The target is a DUF86 domain-containing protein from an unclassified Bacteroides.

Target sequence: MQSIYKEDVTDMLRFIEMRTELAINRTSHITDYNQFLCSPEGMDIFDATCMRLQTIGETTKNIDNMTKGALFASYPQIAWRSIIGLRNIIAEVEQGKHNHLF

Starting minibinder sequence: MSLFKKFKTISDRIIELIRKLFKKNPRYFRLALMILLEILLRIIRPVRKEFESDDDDDDVIIELIEMMKDFQDLLKEFLKRDDRKKKKKKK

In silico complex, binder last:
Amino acid sequence: MQSIYKEDVTDMLRFIEMRTELAINRTSHITDYNQFLCSPEGMDIFDATCMRLQTIGETTKNIDNMTKGALFASYPQIAWRSIIGLRNIIAEVEQGKHNHLF
Amino acid sequence: MSLFKKFKTISDRIIELIRKLFKKNPRYFRLALMILLEILLRIIRPVRKEFESDDDDDDVIIELIEMMKDFQDLLKEFLKRDDRKKKKKKK
């Protein structure tokens, strides 16, 4: 049973890692930050990246729930609450940008 | 000197600086996002590798601290520039 939880947690950590790598790769060719603003493709990449951050935060919270805090207690040097809170940061920014800046 | 305390302090400060950039300056939002993504990868990858292999690698923590210091300095510099231009008109 402990090894089963380890595999599930490992899969969720791999999921977070892969989503983060994907977001980095999808934004790596943008050399001018205005490119996020000036083309539909740039804006699509931006929106997808924000969605990936929301999923990363949700998955991190799911790990905490599944392990009942045990993983976070094993890695107290990591700012887990800030990672979980990424979805809140993105939601605040999305609310603040309606009809203002594009 | 406590590496654990230093890492946690730097991590908390970086997240706060990123939060400030996200909220205060839409032009820096994408830069803050890119820095945040790099920080996430540099945190999650070592945790996943250590958890999966049951291997304890102190070199990973040291490298992470060095990377976090660089990001902290970069974010502070951008916030300094932004504070100097907070008289900039937005409407």

Every structure and binding outcome below comes from computational prediction, not from measurement.

## Variant 1: R30V

R30, in the binder's second helix, had no stable contact with the target. Modeling suggested that, upon R30V, the binder gained affinity, and this variant became the running best.

V30 nestled against target I30, T31, D32, Y33 and F36, while binder L33 also reached F36. A compact, nonpolar valine probably suited this partly aromatic patch better than a long, charged arginine.

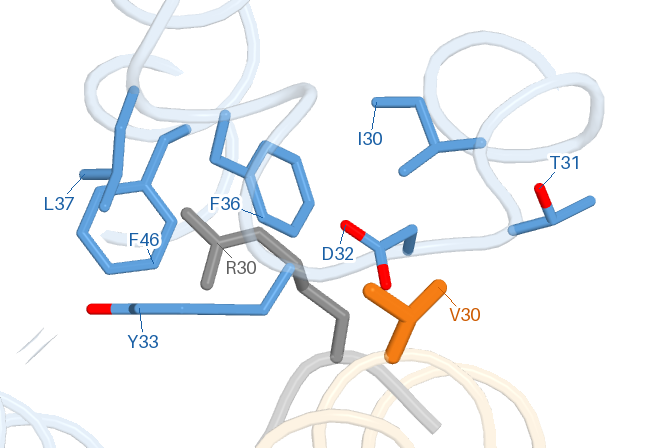
R30V, with the old side chain in gray, the new one in orange and target residues, including I30, Y33 and F36, in blue. In every panel, a dashed line is a polar contact in that particular model; the text goes by what most predictions agree on, which may be fewer bonds.

## Variant 2: I15F

In the binder's first helix, I15 rested against target S82. Think of I15F as a predicted upgrade to binding, and it was carried forward.

F15 kept S82 and extended to target A79, I83 and L86. Binder S11 also gained a hydrogen bond to the backbone of A79, although binder F7 lost its contacts. The larger ring likely covered nonpolar surface that isoleucine could not reach.

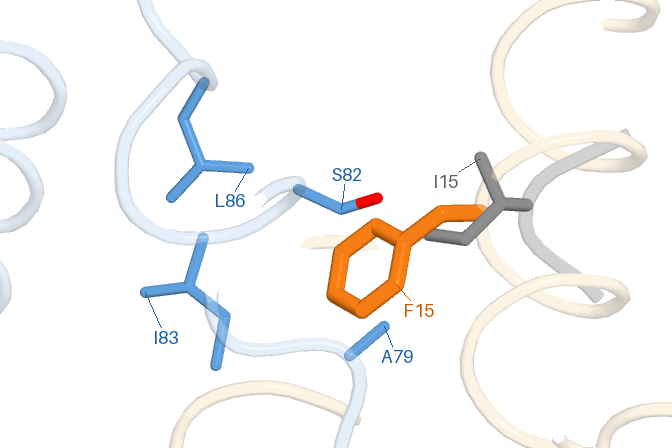
I15F beside target A79, S82, I83 and L86.

## Variant 3: F29P and V60F

Binder F29, early in the second helix, lay against target Y33, F36, F46 and V93; V60, in the third helix, had no lasting target contact. Where F29P and V60F were made, predicted affinity slipped, and the running best stood.

P29 kept only F46 and V93, F60 reached target Y75, and binder S11 lost its contacts. Removing a ring from an aromatic cluster was a plausible cost, but the effects of the two edits could not be separated.

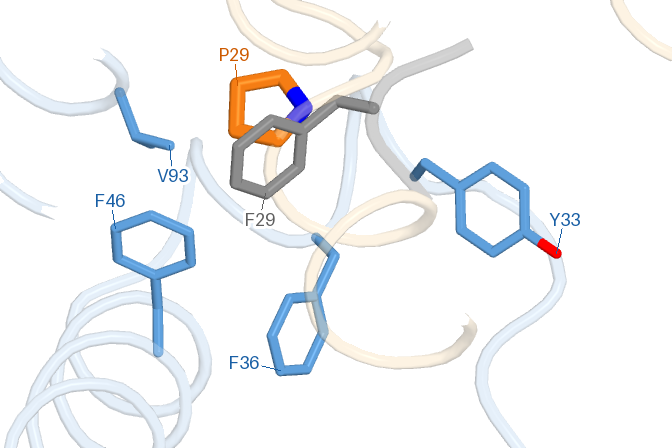
F29P among target Y33, F36, F46 and V93.

## Variant 4: R19L and M68V

Binder R19, in the first helix, leaned on target I89, while M68, in the third, only grazed target Q77 and I78. Modeling suggested that, with R19L and M68V, the binder lost affinity, so neither was kept.

L19 still met I89, whereas V68 made no persistent target contact. Leucine apparently added nothing to the packing that arginine's hydrocarbon stem supplied, and the shorter valine may have loosened the region near I78. Either edit could have been responsible.

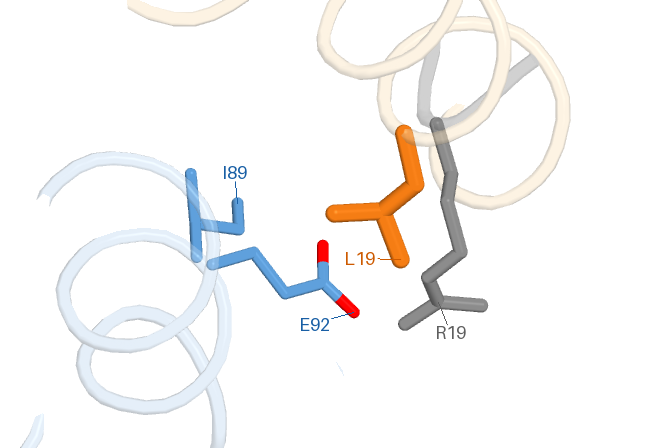
R19L near target I89 and E92.

## Variant 5: K8L

K8, in the binder's first helix, had no consistent target partner. K8L amounted to a predicted downgrade to binding and was dropped.

L8 reached target P76, but binder F15 lost target I83 and binder I61 lost target Y75. A new nonpolar contact at the edge may not have repaid these small shifts elsewhere.

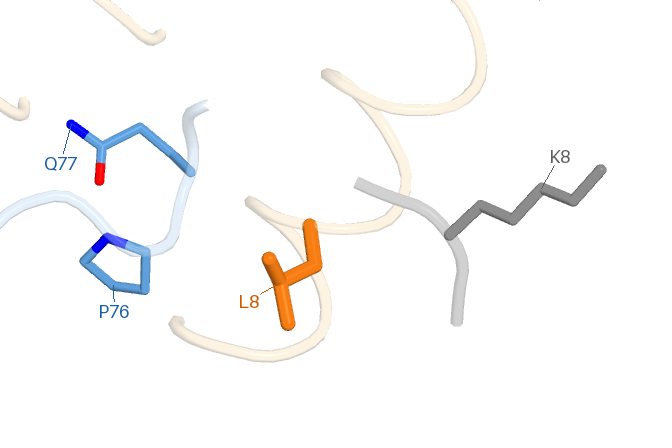
K8L near target P76 and Q77, with the old binder laid onto the new pose.

## Variant 6: F22W

Toward the end of the binder's first helix, F22 sat against target I89, I90 and V93. With F22W in place, computed affinity fell, leaving the running best unchanged.

W22 held I89 and V93 but not I90, and binder S11 and F15 also shed contacts. The bulkier indole may have fitted this hydrophobic spot less well and nudged the helix.

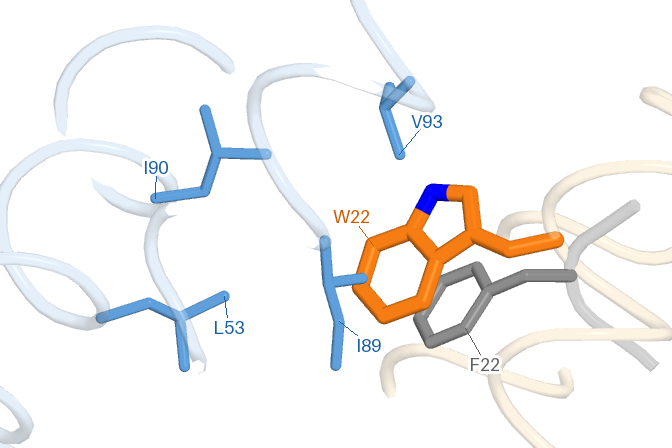
F22W with target L53, I89, I90 and V93.

## Variant 7: L37V and L64E

Binder L37, midway along the second helix, touched target A23 and I24; L64, in the third helix, touched target I78. Modeling suggested that L37V with L64E cost the binder affinity, and the pair was discarded.

V37 kept its partners and added target T20 and L53, while E64 no longer engaged I78 and binder S11 lost its contacts. Placing a charge in a nonpolar site may have hurt, though valine's weaker preference for helices could also have contributed.

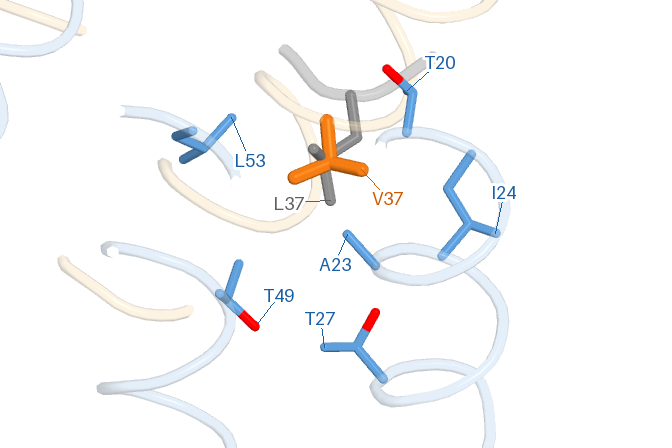
L37V among target T20, A23, I24 and L53.

## Variant 8: S11Q and K23A

In the binder's first helix, S11 touched target I78 and A79 and hydrogen-bonded to the backbone of A79, while K23 formed a salt bridge with target E92. Think of S11Q plus K23A as an upgrade to modeled binding; both entered the running best.

Q11 kept serine's contacts and added a hydrogen bond to the backbone of target Q77, which binder F4, F7 and K8 now also touched. A23 gave up the salt bridge. Glutamine's longer reach may have anchored the helix on this target loop, but alanine favors helices too, so the credit belonged to the pair.

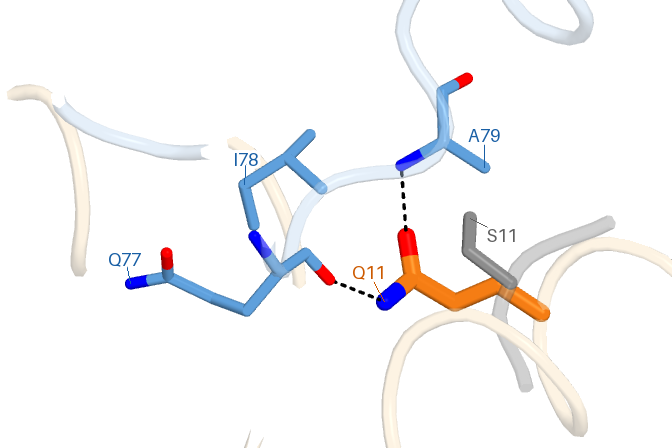
S11Q alongside target Q77, I78 and A79.

## Variant 9: K8R and I44R

Binder K8 now lay against target Q77 and A79, and I44, in the second helix, against target I16 and E17. Where K8R and I44R were introduced, predicted affinity dropped sharply, and neither was retained.

The complex could not be modeled reliably, so there were no new contacts to interpret. Lysine to arginine is a conservative swap, which made a large charged group beside nonpolar I16 the likelier problem, though that edit was not tested alone.

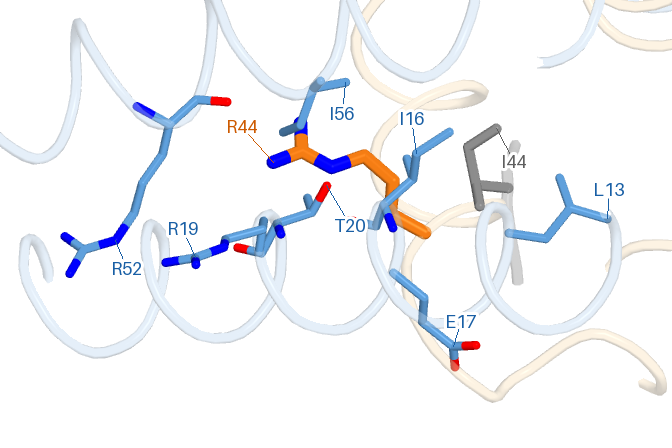
I44R near target L13, I16, E17 and T20, with the variant laid onto the earlier design's pose.

## Variant 10: F15T

In the running best, binder F15 covered target S82 and I83. Modeling suggested that, upon F15T, the binder lost a great deal of affinity, so phenylalanine stayed.

T15 hydrogen-bonded to S82 but no longer reached I83, and binder D12 lost its own hydrogen bond to S82. Together with I15F, this suggested that the position rewarded nonpolar bulk, for which a small polar group was a poor substitute.

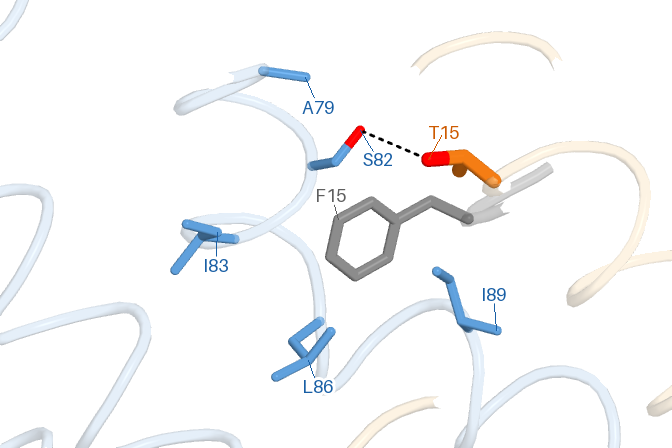
F15T facing target A79, S82, I83 and L86.

## Variant 11: F4L

Near the binder's N-terminus, F4 rested on target Q77. F4L came out as a neutral edit for predicted binding and was not adopted.

L4 touched Q77 as well, and binder F15 picked up target L86. This peripheral contact apparently did not need an aromatic ring.

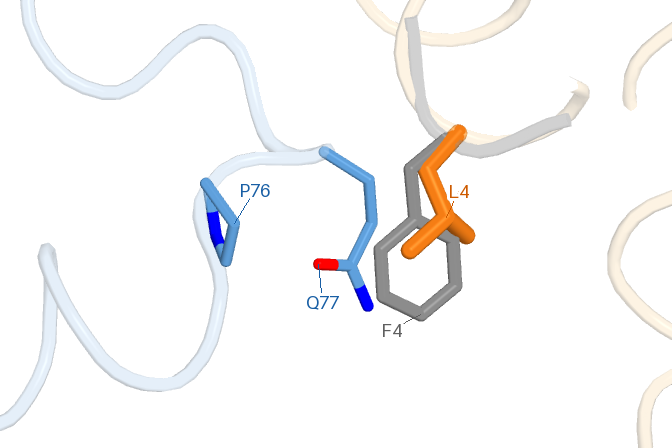
F4L next to target P76 and Q77.

## Variant 12: F22Y and E52R

Binder F22 contacted target I89 and V93. E52, at the end of the second helix, touched target T10 and formed a salt bridge with target R14. Where F22Y and E52R were combined, modeled affinity declined, and the running best held.

Y22 kept only V93, and R52 lost both of glutamate's partners. Each edit offered a plausible cost: an added hydroxyl at a hydrophobic spot, and a positive charge where a negative one had complemented R14.

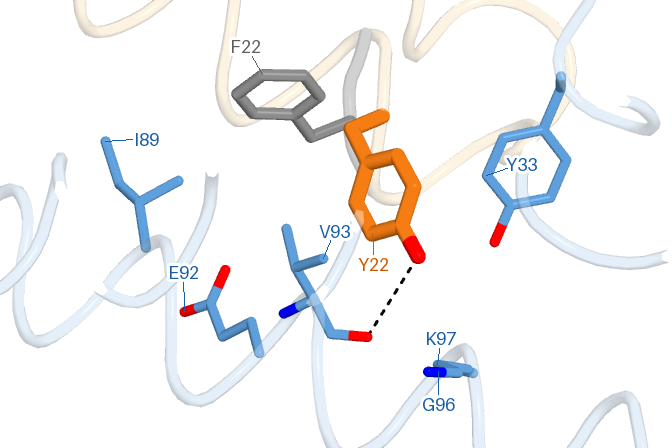
F22Y near target Y33, I89, E92 and V93.

## Variant 13: I43R and R48P

In the binder's second helix, I43 touched target I78. R48 lay along target L13 and R14, close to the latter's like charge, and formed a salt bridge with target E17. Modeling suggested that I43R with R48P weakened binding severely, and both were rejected.

No trustworthy bound arrangement emerged. Arginine would put a charge into a nonpolar contact, while proline would remove the salt bridge and could kink the helix. Either might have been enough.

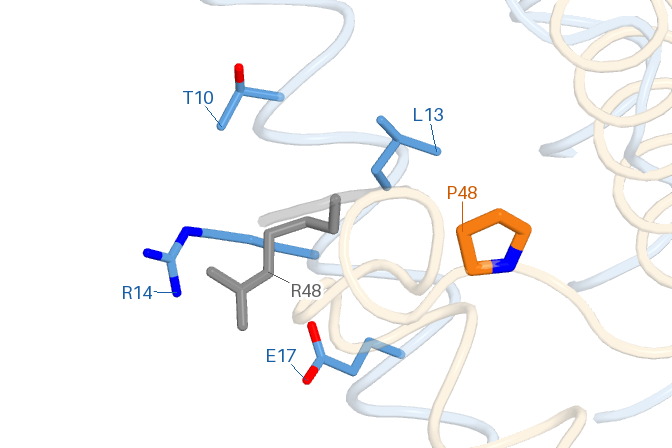
R48P near target T10, L13, R14 and E17, with the variant laid onto the earlier design's pose.

## Variant 14: L37N and R48Y

Binder L37 sat among target A23, I24 and L53, and binder R48 still met target L13, R14 and E17. Think of L37N with R48Y as a major downgrade to predicted binding; the pair went no further.

Again the binder's placement was too uncertain to read. Asparagine would bring a polar amide into a hydrophobic site, and tyrosine could not form the salt bridge to E17. Both variants that replaced R48 fared very poorly, but each carried another potentially disruptive edit.

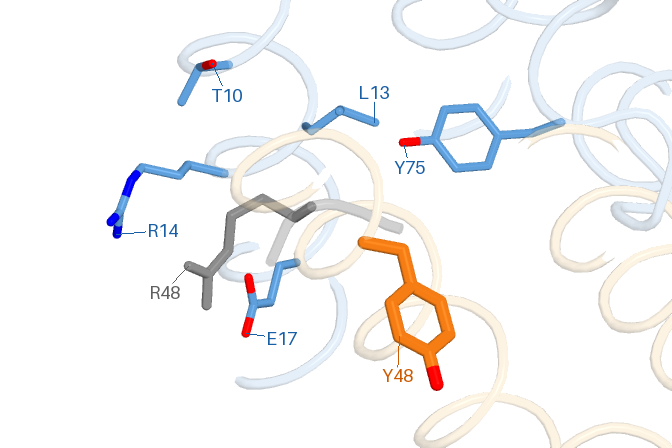
R48Y near target L13, R14, E17 and Y75, with the variant laid onto the earlier design's pose.

## Variant 15: F4Y and R19E

Binder F4 touched target Q77, while R19 leaned on target I89 and now formed a salt bridge with target E92. Where F4Y and R19E were made, predicted affinity was essentially preserved, and the running best was not replaced.

Y4 kept Q77, and E19 kept I89 despite sitting near the like charge of E92. Unless the edits offset each other, that salt bridge contributed little, perhaps because water screens charges at the edge of an interface.

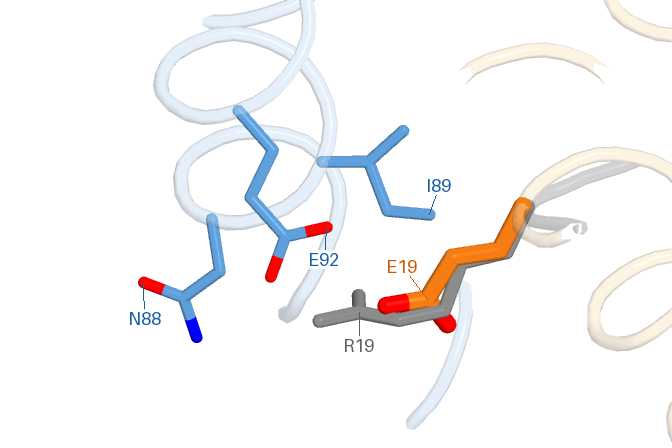
R19E beside target N88, I89 and E92.

## Variant 16: F4D and F51P

Binder F4 again started against target Q77. F51, late in the second helix, contacted target K6, V9, T10, L13 and L71, and its backbone hydrogen-bonded to target Y75. Modeling suggested that, upon F4D and F51P, the binder roughly retained its affinity; neither edit was carried forward.

D4 still touched Q77, but P51 merely brushed Y75, and binder E50 and E52 each lost packing. The contacts did not explain why so much could be lost at so little cost, although proline may disturb a helix less near its end than in its middle.

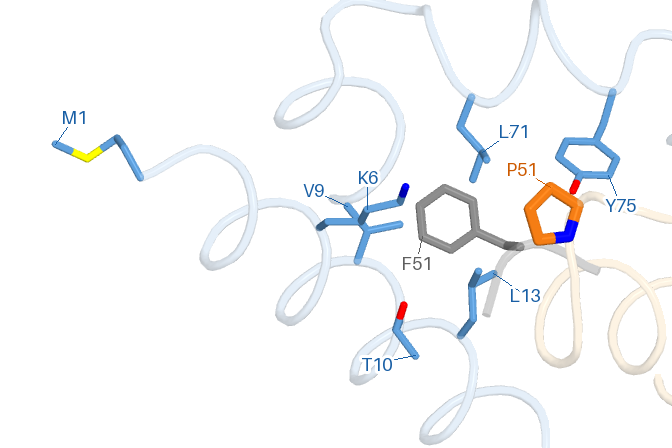
F51P with target K6, V9, T10, L13, L71 and Y75.

## Variant 17: F7L and I61Y

F7, in the binder's first helix, lay against target Q77, which I61, in the third helix, only just reached. Think of F7L with I61Y as a computed upgrade to binding, and this variant became the running best.

L7 maintained its contact, while Y61 both lay against Q77 and hydrogen-bonded to it. Binder I44 also gained target W80. Tyrosine's length and hydroxyl plausibly suited the polar glutamine, although the smaller leucine may have helped by making room.

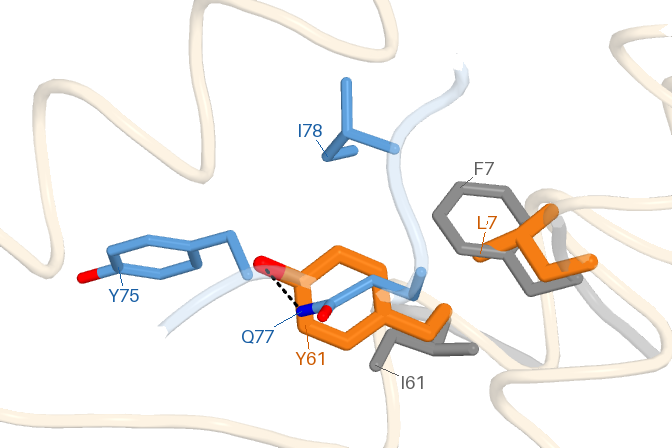
I61Y and F7L near target Y75, Q77 and I78.

## Variant 18: K8L and V60F

Binder K8 touched target Q77, and V60 had no regular target contact. With K8L and V60F together, expected affinity slipped, and both were left out.

L8 contacted Q77 and target A79, while F60 found no partner. Binder I44 lost target W80, and binder F51 lost its backbone hydrogen bond to target Y75. As in variant 5, leucine added a local contact while others faded, though V60F might also have contributed here.

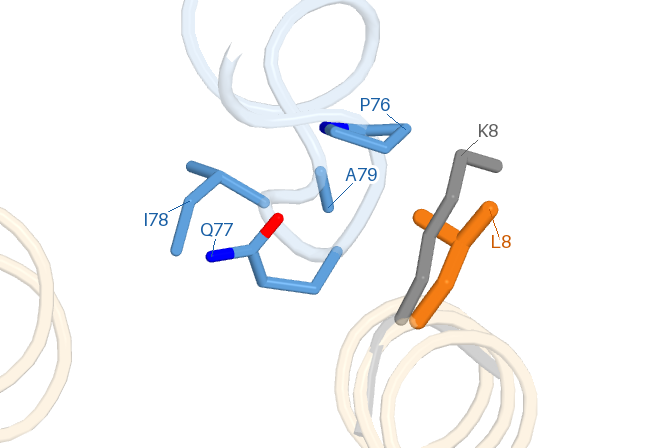
K8L beside target P76, Q77, I78 and A79.

## The final design

The best design overall was variant 17, carrying F7L, S11Q, I15F, K23A, R30V and I61Y. It was predicted to bind far better than the starting design, with a confidently modeled interface.

Final sequence: MSLFKKLKTIQDRIFELIRKLFAKNPRYFVLALMILLEILLRIIRPVRKEFESDDDDDDVYIELIEMMKDFQDLLKEFLKRDDRKKKKKKK

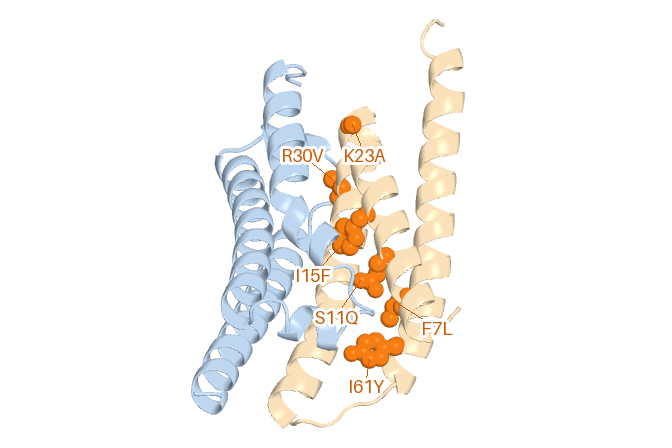
The whole final complex, with the target in pale blue, the binder in pale orange and side chains that differ from the start as orange spheres.

## What this target wants from a binder

The predictions favored a long, mostly nonpolar face on the binder's second helix: F29 and a small hydrophobic residue at position 30 around target Y33, then aliphatic residues at 33, 36, 37, 40, 41, 43, 44 and 47. Beside this face, binder R45 and R48 paired with target E17, and binder E52 with target R14. On the first helix, phenylalanine was preferred at position 15, near target S82, and at 22, against target I89 and V93. Single edits supported the choices at 15, 22 and 30; the rest relied on paired edits or contacts alone.

Around the target's Q77–A79 loop, the models favored side chains that could reach out and form hydrogen bonds, namely binder Q11 and Y61, though each arrived with another edit. Binder position 4 tolerated varied chemistry, the salt bridges to target E92 looked dispensable, and binder F51 seemed to matter less than its contacts implied.

The predictions argued against a small polar residue at binder position 15, tryptophan at 22 and leucine at 8. With less certainty, they also disfavored polar or charged residues at 37, 43, 44 and 64, proline at 29, tyrosine at 22, phenylalanine at 60, replacing R48 and reversing the charge at 52.